Target, the flagellin-specific chaperone FliS from Microvirga: MAESSITQTINERIEGVKKVVNLISQAGRADDLHDLRVLLINTMSLLKRDPGIEAAVDDLYASAAALVRDASSGYPPNARSLRLLVSASDRFCMRLTSAVDRIVPEPETRLKGLEAAYAVQLERFSMNADLDPVGQVA

Starting design, a 92-residue minibinder: SFLMYEIKRSIKKMLKKKGYSPEEIEEALRIVFEMLPGENYLEAEEKLQSMSDEELKKLIREILEKLAKTYGFDEEEIEEIIEEVMEFRKKN

Here is the predicted structure of the unmutated complex.
């Protein structure tokens, strides 16, 4: 039944990813890209490292970052950029869902501490948690 | 605070520039995956963030030297990747 607790958490993270991707799709705001980055890191911290899922994370973030970069330069989201982002999001969610039974970490003291810390951080992120400023990258 | 992403992105970008197929790039990134520290993504990112500039440069060079057994990299290409990652770190 430990797997059902982790599985539920992963499903909640997938729903969070879909929500943030939807927000990014609307206007390409940098704040939403920040939320996506933190959400992806927090989700990945729950799992054993898996190169296929990490590649899907990278593709998703790259697609979102490109859309946000274009929006900040005056090119609002267009149909192709949106399809690429949604496709990357769907692939990530599918890979994570398909792998959950294989990549759920074994019970470990270190992982319990990380999971607890990041679950709290994740909830605050959606409200007003302080993100590392992406603006300092400009 | 996304150093793992940037390391992989910089290497992937260079491999694409060199003309490798997506399958060849995926295999290269599996090697990168195996050389990055940590048992999960957060631990890996924390370890990378805690490295000195010299330690991070050394790790990136070690990764590229391992890849060079299959995917040749010249010194200029290695330095380009290192500089790109170090600039990302400085801004983040």

The site on FliS is mostly helical, with a loop from Leu47 to Asp50. Binder Ser1 hydrogen-bonds to target Arg37, and binder Phe2 rests on target Arg37, Ile41 and Tyr61. From the binder's first helix, Tyr5 lies against target Asp58, Tyr61 and Ala62, while Lys8 and Lys12 meet an acidic patch formed by target Glu54, Asp58 and Asp59. The binder's second helix and following loop face target Arg49 to Pro51, and its third helix sets Tyr41 and Leu42 against target Met44 and Ser45.

All structures are computed, and changes in binding come from a model's assessment of each variant's interface, not from measurement.

Round 1 puts histidine in place of binder Lys8 and alanine in place of Arg30. Predicted affinity decreases sharply. The lysine forms salt bridges with target Glu54 and Asp58, and the arginine leans on target Pro51, whereas the variant cannot be placed reliably. A short, mostly neutral histidine probably serves the acidic patch poorly, though either substitution could contribute.

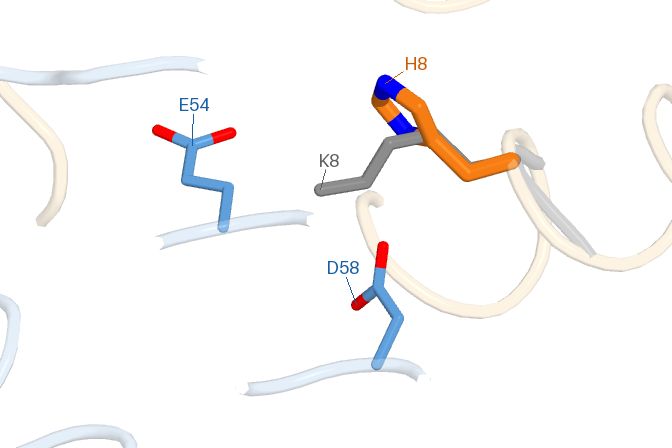
Histidine in place of binder Lys8, overlaid on the earlier pose, with the old side chain gray, the new one orange, and target Glu54 and Asp58 blue. Only one of the repeated predictions is pictured each time, with dashes for its possible hydrogen bonds; the text counts only contacts that most of the models share.

In round 2, leucine in place of binder Tyr5 is predicted to impair binding. The tyrosine ring spans target Asp58, Tyr61 and Ala62, and a smaller, branched side chain may cover that surface less well. The variant's position is too uncertain to confirm this.

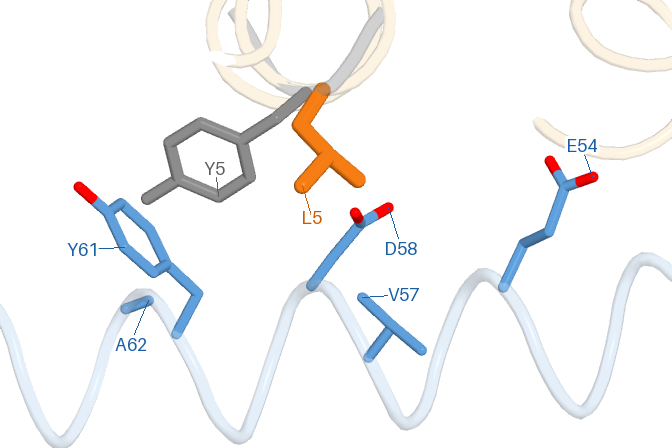
Leucine in place of binder Tyr5, overlaid on the earlier pose near target Asp58, Tyr61 and Ala62.

Round 3 introduces arginine in place of binder Lys8, and predicted affinity increases greatly. Arginine keeps the salt bridges to target Glu54 and Asp58, despite lying near the positive target Arg49. Its longer reach and broad guanidinium group may span the carboxylates better. Elsewhere, binder Phe2 gains contact with target Leu40, binder Ala44 meets target Arg49, and the backbones of binder Tyr41 and target Leu47 form a hydrogen bond. This variant becomes the current lead.

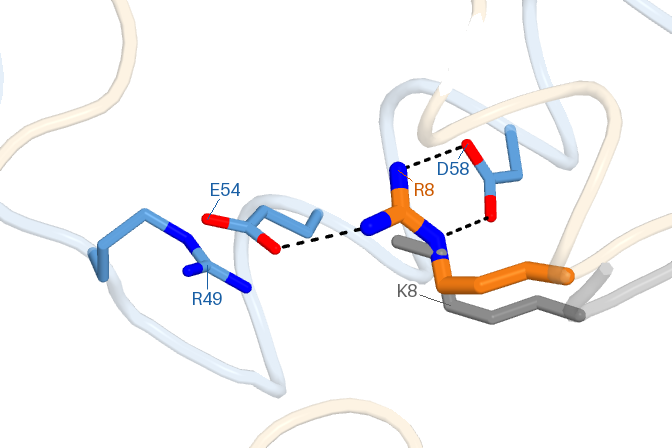
Arginine in place of binder Lys8, with target Arg49, Glu54 and Asp58.

Round 4 combines tyrosine in place of binder Phe2 with tryptophan in place of Glu39. The predicted effect is strongly negative. In the current lead, Phe2 nestles among target Arg37, Leu40, Ile41 and Tyr61, while Glu39 only grazes target Lys48 and Arg49. No dependable arrangement emerges for the variant. A hydroxyl in a largely nonpolar patch could be costly, as could a bulky ring replacing an acid beside basic residues.

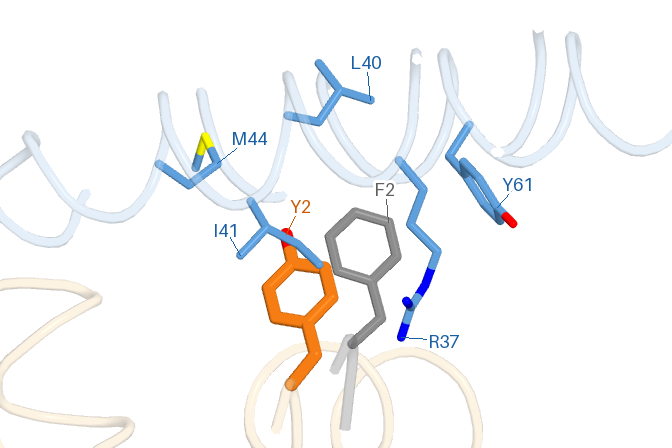
Tyrosine in place of binder Phe2, with target Arg37, Leu40, Ile41, Met44 and Tyr61.

With histidine in place of binder Phe33 in round 5, predicted affinity is much lower. Phenylalanine covers target Arg49, Asp50, Pro51 and Glu54. Histidine adds hydrogen bonds to Arg49 and Glu54 but no longer packs against the latter, and the contacts that binder Phe2 and Ala44 gained in round 3 disappear. New polar bonds apparently do not make up for the fit of the larger, less polar ring.

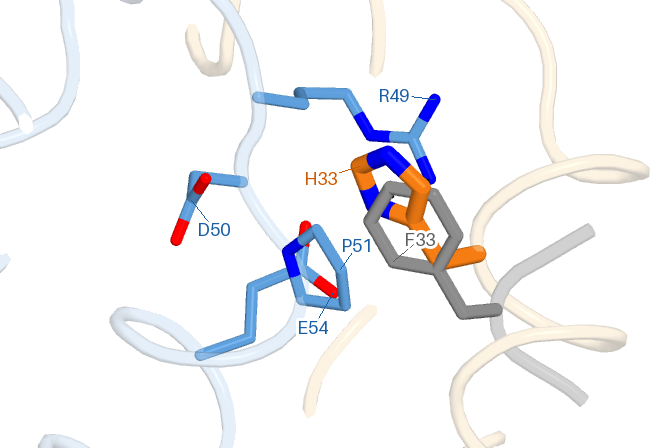
Histidine in place of binder Phe33, with target Arg49, Asp50, Pro51 and Glu54.

Round 6, with leucine in place of binder Ser1 and tryptophan in place of Phe33, is computed to be highly unfavorable. Leucine settles on target Arg37 and Ile41, which serine hardly reaches in the current lead, but neighboring Phe2 loses target Leu40 and Tyr61. Tryptophan gives up the packing against target Glu54. The leucine may displace Phe2, or the indole may fit its site poorly.

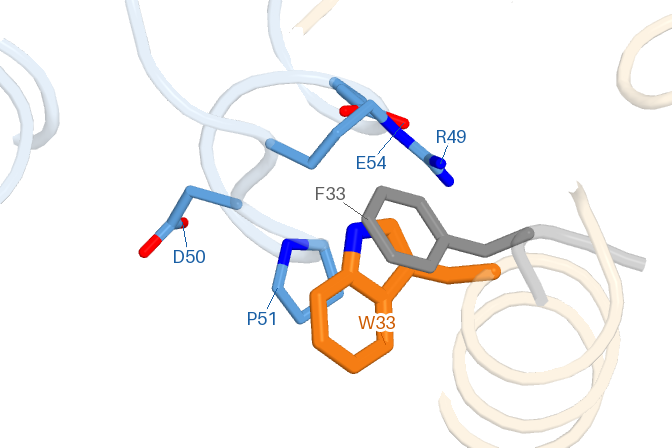
Tryptophan in place of binder Phe33, with target Arg49, Asp50, Pro51 and Glu54.

Round 7 tests phenylalanine in place of binder Arg8. Predicted affinity decreases steeply. An uncharged ring cannot reproduce the salt bridges to target Glu54 and Asp58, which is the likely cause, although the modelled complex is too uncertain to show the new contacts.

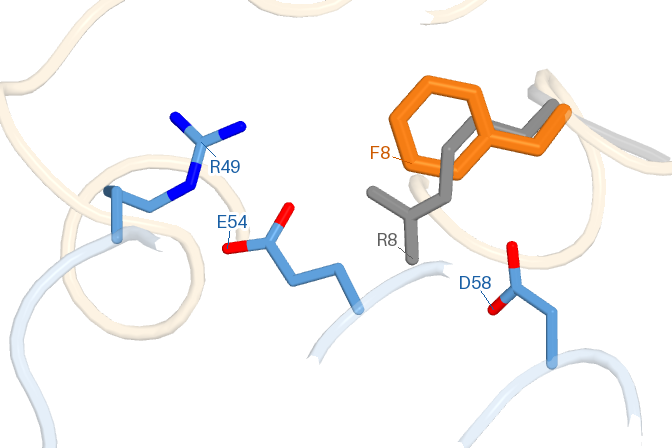
Phenylalanine in place of binder Arg8, overlaid on the earlier pose near target Arg49, Glu54 and Asp58.

Tryptophan in place of binder Leu36, in round 8, is predicted to impair binding severely. This loop position goes from brushing target Arg49 to resting against it, but the binder shifts. Its Phe2 leaves target Leu40, and the backbone hydrogen bonds from binder Pro37 to target Arg49 and from binder Tyr41 to target Leu47 are lost. Making room for the large ring seems to cost more than its contact returns.

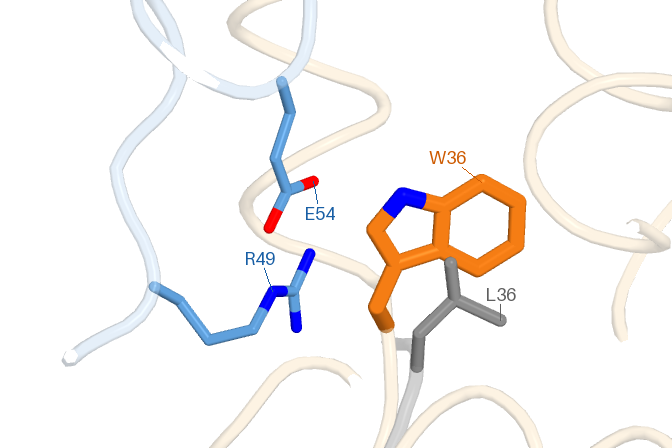
Tryptophan in place of binder Leu36, with target Arg49 and Glu54.

Round 9 pairs arginine in place of binder Phe33 with phenylalanine in place of Tyr41, and predicted affinity is far lower. The original rings both touch target Glu54, with Phe33 also on target Arg49 and Tyr41 on target Met44. The variant has no well-defined placement. Repulsion between the new arginine and target Arg49 is plausible, but loss of the tyrosine hydroxyl may also matter.

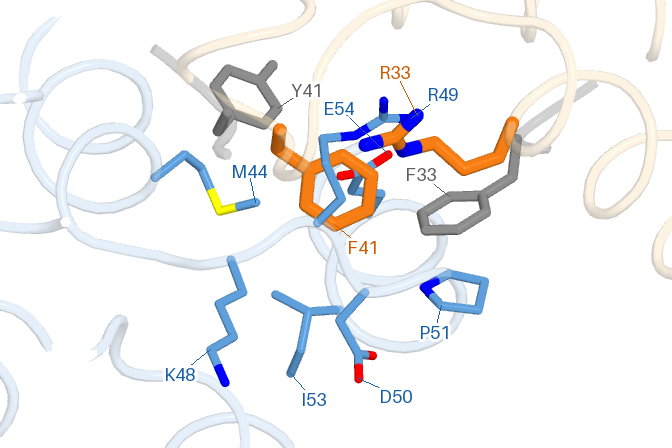
Arginine in place of binder Phe33 and phenylalanine in place of Tyr41, overlaid on the earlier pose near target Met44, Arg49, Pro51 and Glu54.

Round 10 brings phenylalanine in place of binder Met14 and tyrosine in place of Phe33. The predicted effect is positive. Tyrosine preserves the ring's contacts with target Arg49, Asp50, Pro51 and Glu54, and its hydroxyl adds a hydrogen bond to the Arg49 backbone, although binder Ala44 loses touch with that residue. Position 14 has no consistent target contact before or after. The added bond is an appealing explanation, but an effect of Phe14 within the binder cannot be excluded. Both substitutions join Arg8 in the current lead.

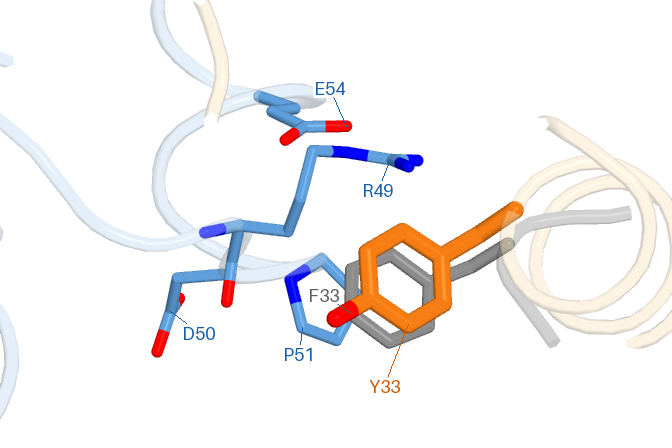
Tyrosine in place of binder Phe33, with target Arg49, Asp50, Pro51 and Glu54.

In round 11, valine in place of binder Arg8 together with alanine in place of Glu39 is computed to be very unfavorable. The variant's contacts cannot be read with confidence, but valine has no charge to pair with target Glu54 and Asp58. In the current lead, Glu39 bonds backbone to backbone with target Arg49, which alanine could in principle also do. Suspicion therefore falls more on position 8, in line with round 7.

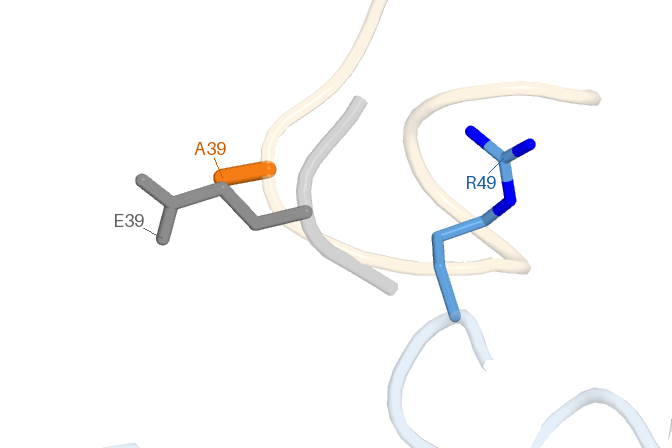
Alanine in place of binder Glu39, overlaid on the earlier pose near target Arg49.

Round 12 puts isoleucine in place of binder Leu3 and alanine in place of Glu6. Predicted affinity increases. Both positions lie in the first helix, and neither engages the target steadily in either design. Elsewhere, binder Arg9 comes to rest on target Ala62, while the backbone of binder Tyr33 loses its hydrogen bond to target Arg49. These contacts do not clearly explain the gain. Both substitutions are carried forward in the current lead.

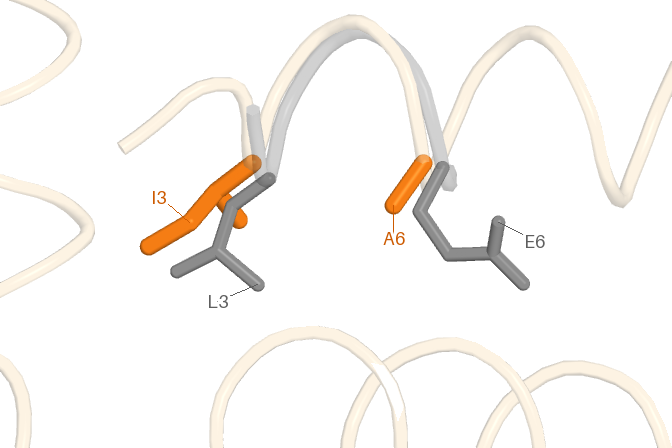
Isoleucine in place of binder Leu3 and alanine in place of Glu6, with no target residue near enough to draw.

For round 13, glutamine in place of binder Tyr41 and phenylalanine in place of Leu42, the predicted effect is negative and large. Tyr41 lies against target Met44 and Glu54, and Leu42 against target Ser45, whereas the variant finds no convincing position. Glutamine lacks the broad aromatic face, and phenylalanine might crowd the serine, but the two effects cannot be separated.

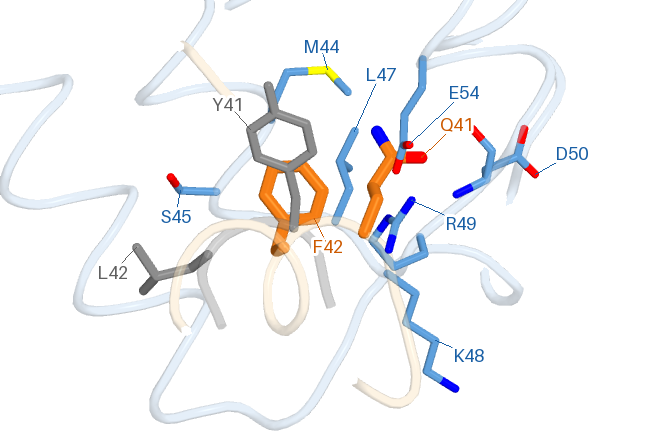
Glutamine in place of binder Tyr41 and phenylalanine in place of Leu42, overlaid on the earlier pose near target Met44, Ser45, Leu47 and Glu54.

Round 14 introduces methionine in place of binder Arg30 and serine in place of Leu36. Predicted affinity is much lower. Both positions gain contact where there was little, as methionine meets target Pro51 and serine hydrogen-bonds to target Arg49. However, binder Met4 loses its contact with Arg49, and the backbone bonds from binder Glu39 to target Arg49 and from binder Tyr41 to target Leu47 disappear. As in round 8, local gains seem outweighed by a poorer fit along the target loop.

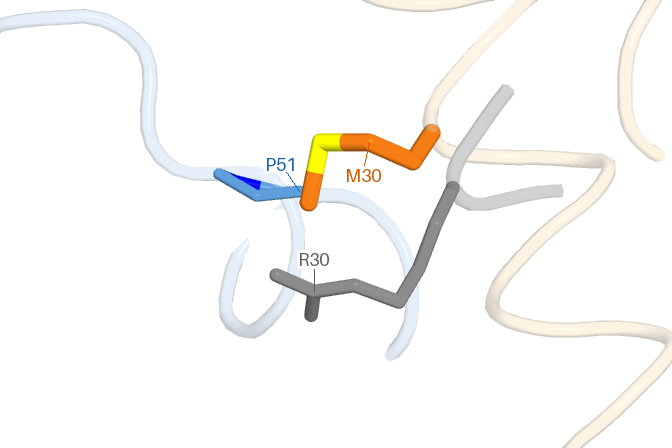
Methionine in place of binder Arg30, with target Pro51.

In round 15, lysine in place of binder Tyr41 is predicted to impair binding greatly. The ring that covers target Met44 and Glu54 is gone, and no trustworthy complex results. Although lysine could in principle pair with the glutamate, this single substitution suggests that the position depends on packing that a flexible, charged chain cannot supply.

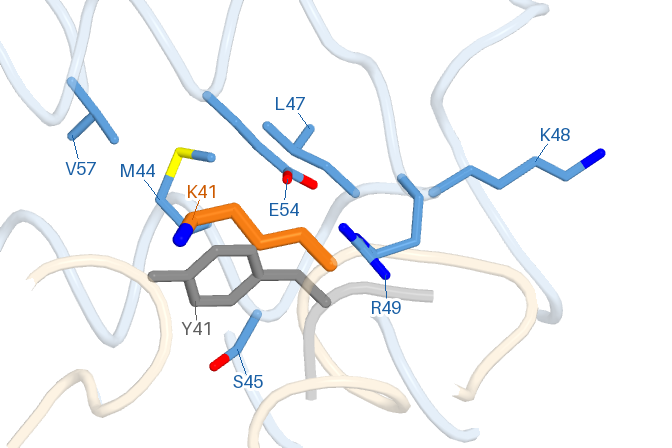
Lysine in place of binder Tyr41, overlaid on the earlier pose near target Met44, Leu47, Arg49 and Glu54.

Round 16 tests phenylalanine in place of binder Tyr5, and predicted affinity decreases. Either ring lies against target Asp58, Tyr61 and Ala62, so the contacts do not account for the difference. The hydroxyl may simply suit this partly polar surface.

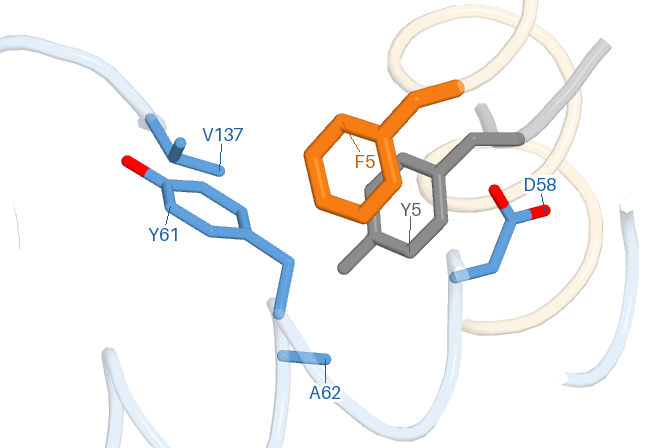
Phenylalanine in place of binder Tyr5, with target Asp58, Tyr61, Ala62 and Val137.

Round 17, with serine in place of binder Phe2 and isoleucine in place of Tyr41, is computed to be strongly unfavorable. It removes one ring from target Arg37, Leu40, Ile41 and Tyr61 and another from target Met44 and Glu54, and the binder's placement becomes uncertain. Lost aromatic packing is the probable cause, with each position's share unknown.

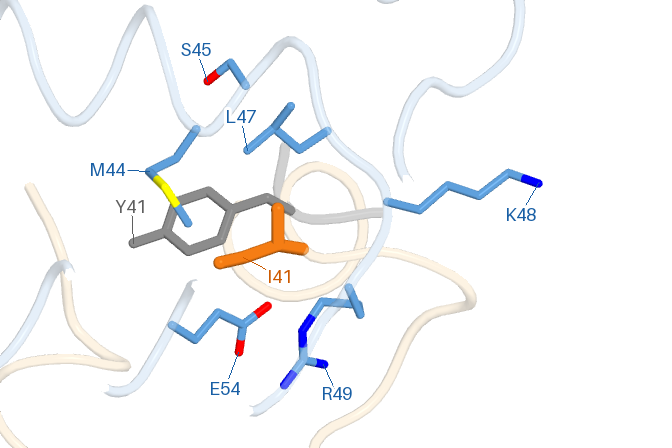
Isoleucine in place of binder Tyr41, overlaid on the earlier pose near target Met44, Ser45, Leu47 and Glu54.

The best design overall is the one from round 12: SFIMYAIRRSIKKFLKKKGYSPEEIEEALRIVYEMLPGENYLEAEEKLQSMSDEELKKLIREILEKLAKTYGFDEEEIEEIIEEVMEFRKKN

It differs from the start by Ile3, Ala6, Arg8, Phe14 and Tyr33. Its predicted affinity is far higher, and its interface is modelled with confidence.

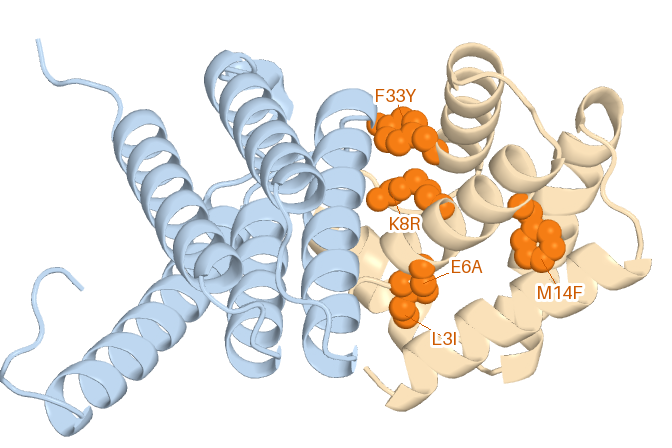
The whole final complex, with the target pale blue, the binder pale orange, and side chains that differ from the start as orange spheres.

On this face of FliS, the predictions favor positive charge against the acidic patch, flanked by aromatic rings. Binder position 8 does best as arginine, bridging target Glu54 and Asp58, while binder Lys12, never varied, pairs with target Asp59. Tyrosine is preferred to leucine or phenylalanine at binder position 5, over target Tyr61 and Ala62. Position 33 suits a six-membered ring that reaches from target Arg49 to Glu54, with tyrosine also bonding to the loop backbone. The predictions further support keeping binder Tyr41 against target Met44 and binder Phe2 against target Leu40, Ile41 and Tyr61, though the evidence for Phe2 comes only from paired substitutions.

They disfavor removing the charge at position 8, putting histidine at 33, or giving up the ring at 41. They also argue against changes around binder Leu36 that gain a local contact while sacrificing backbone hydrogen bonds with target Leu47 and Arg49.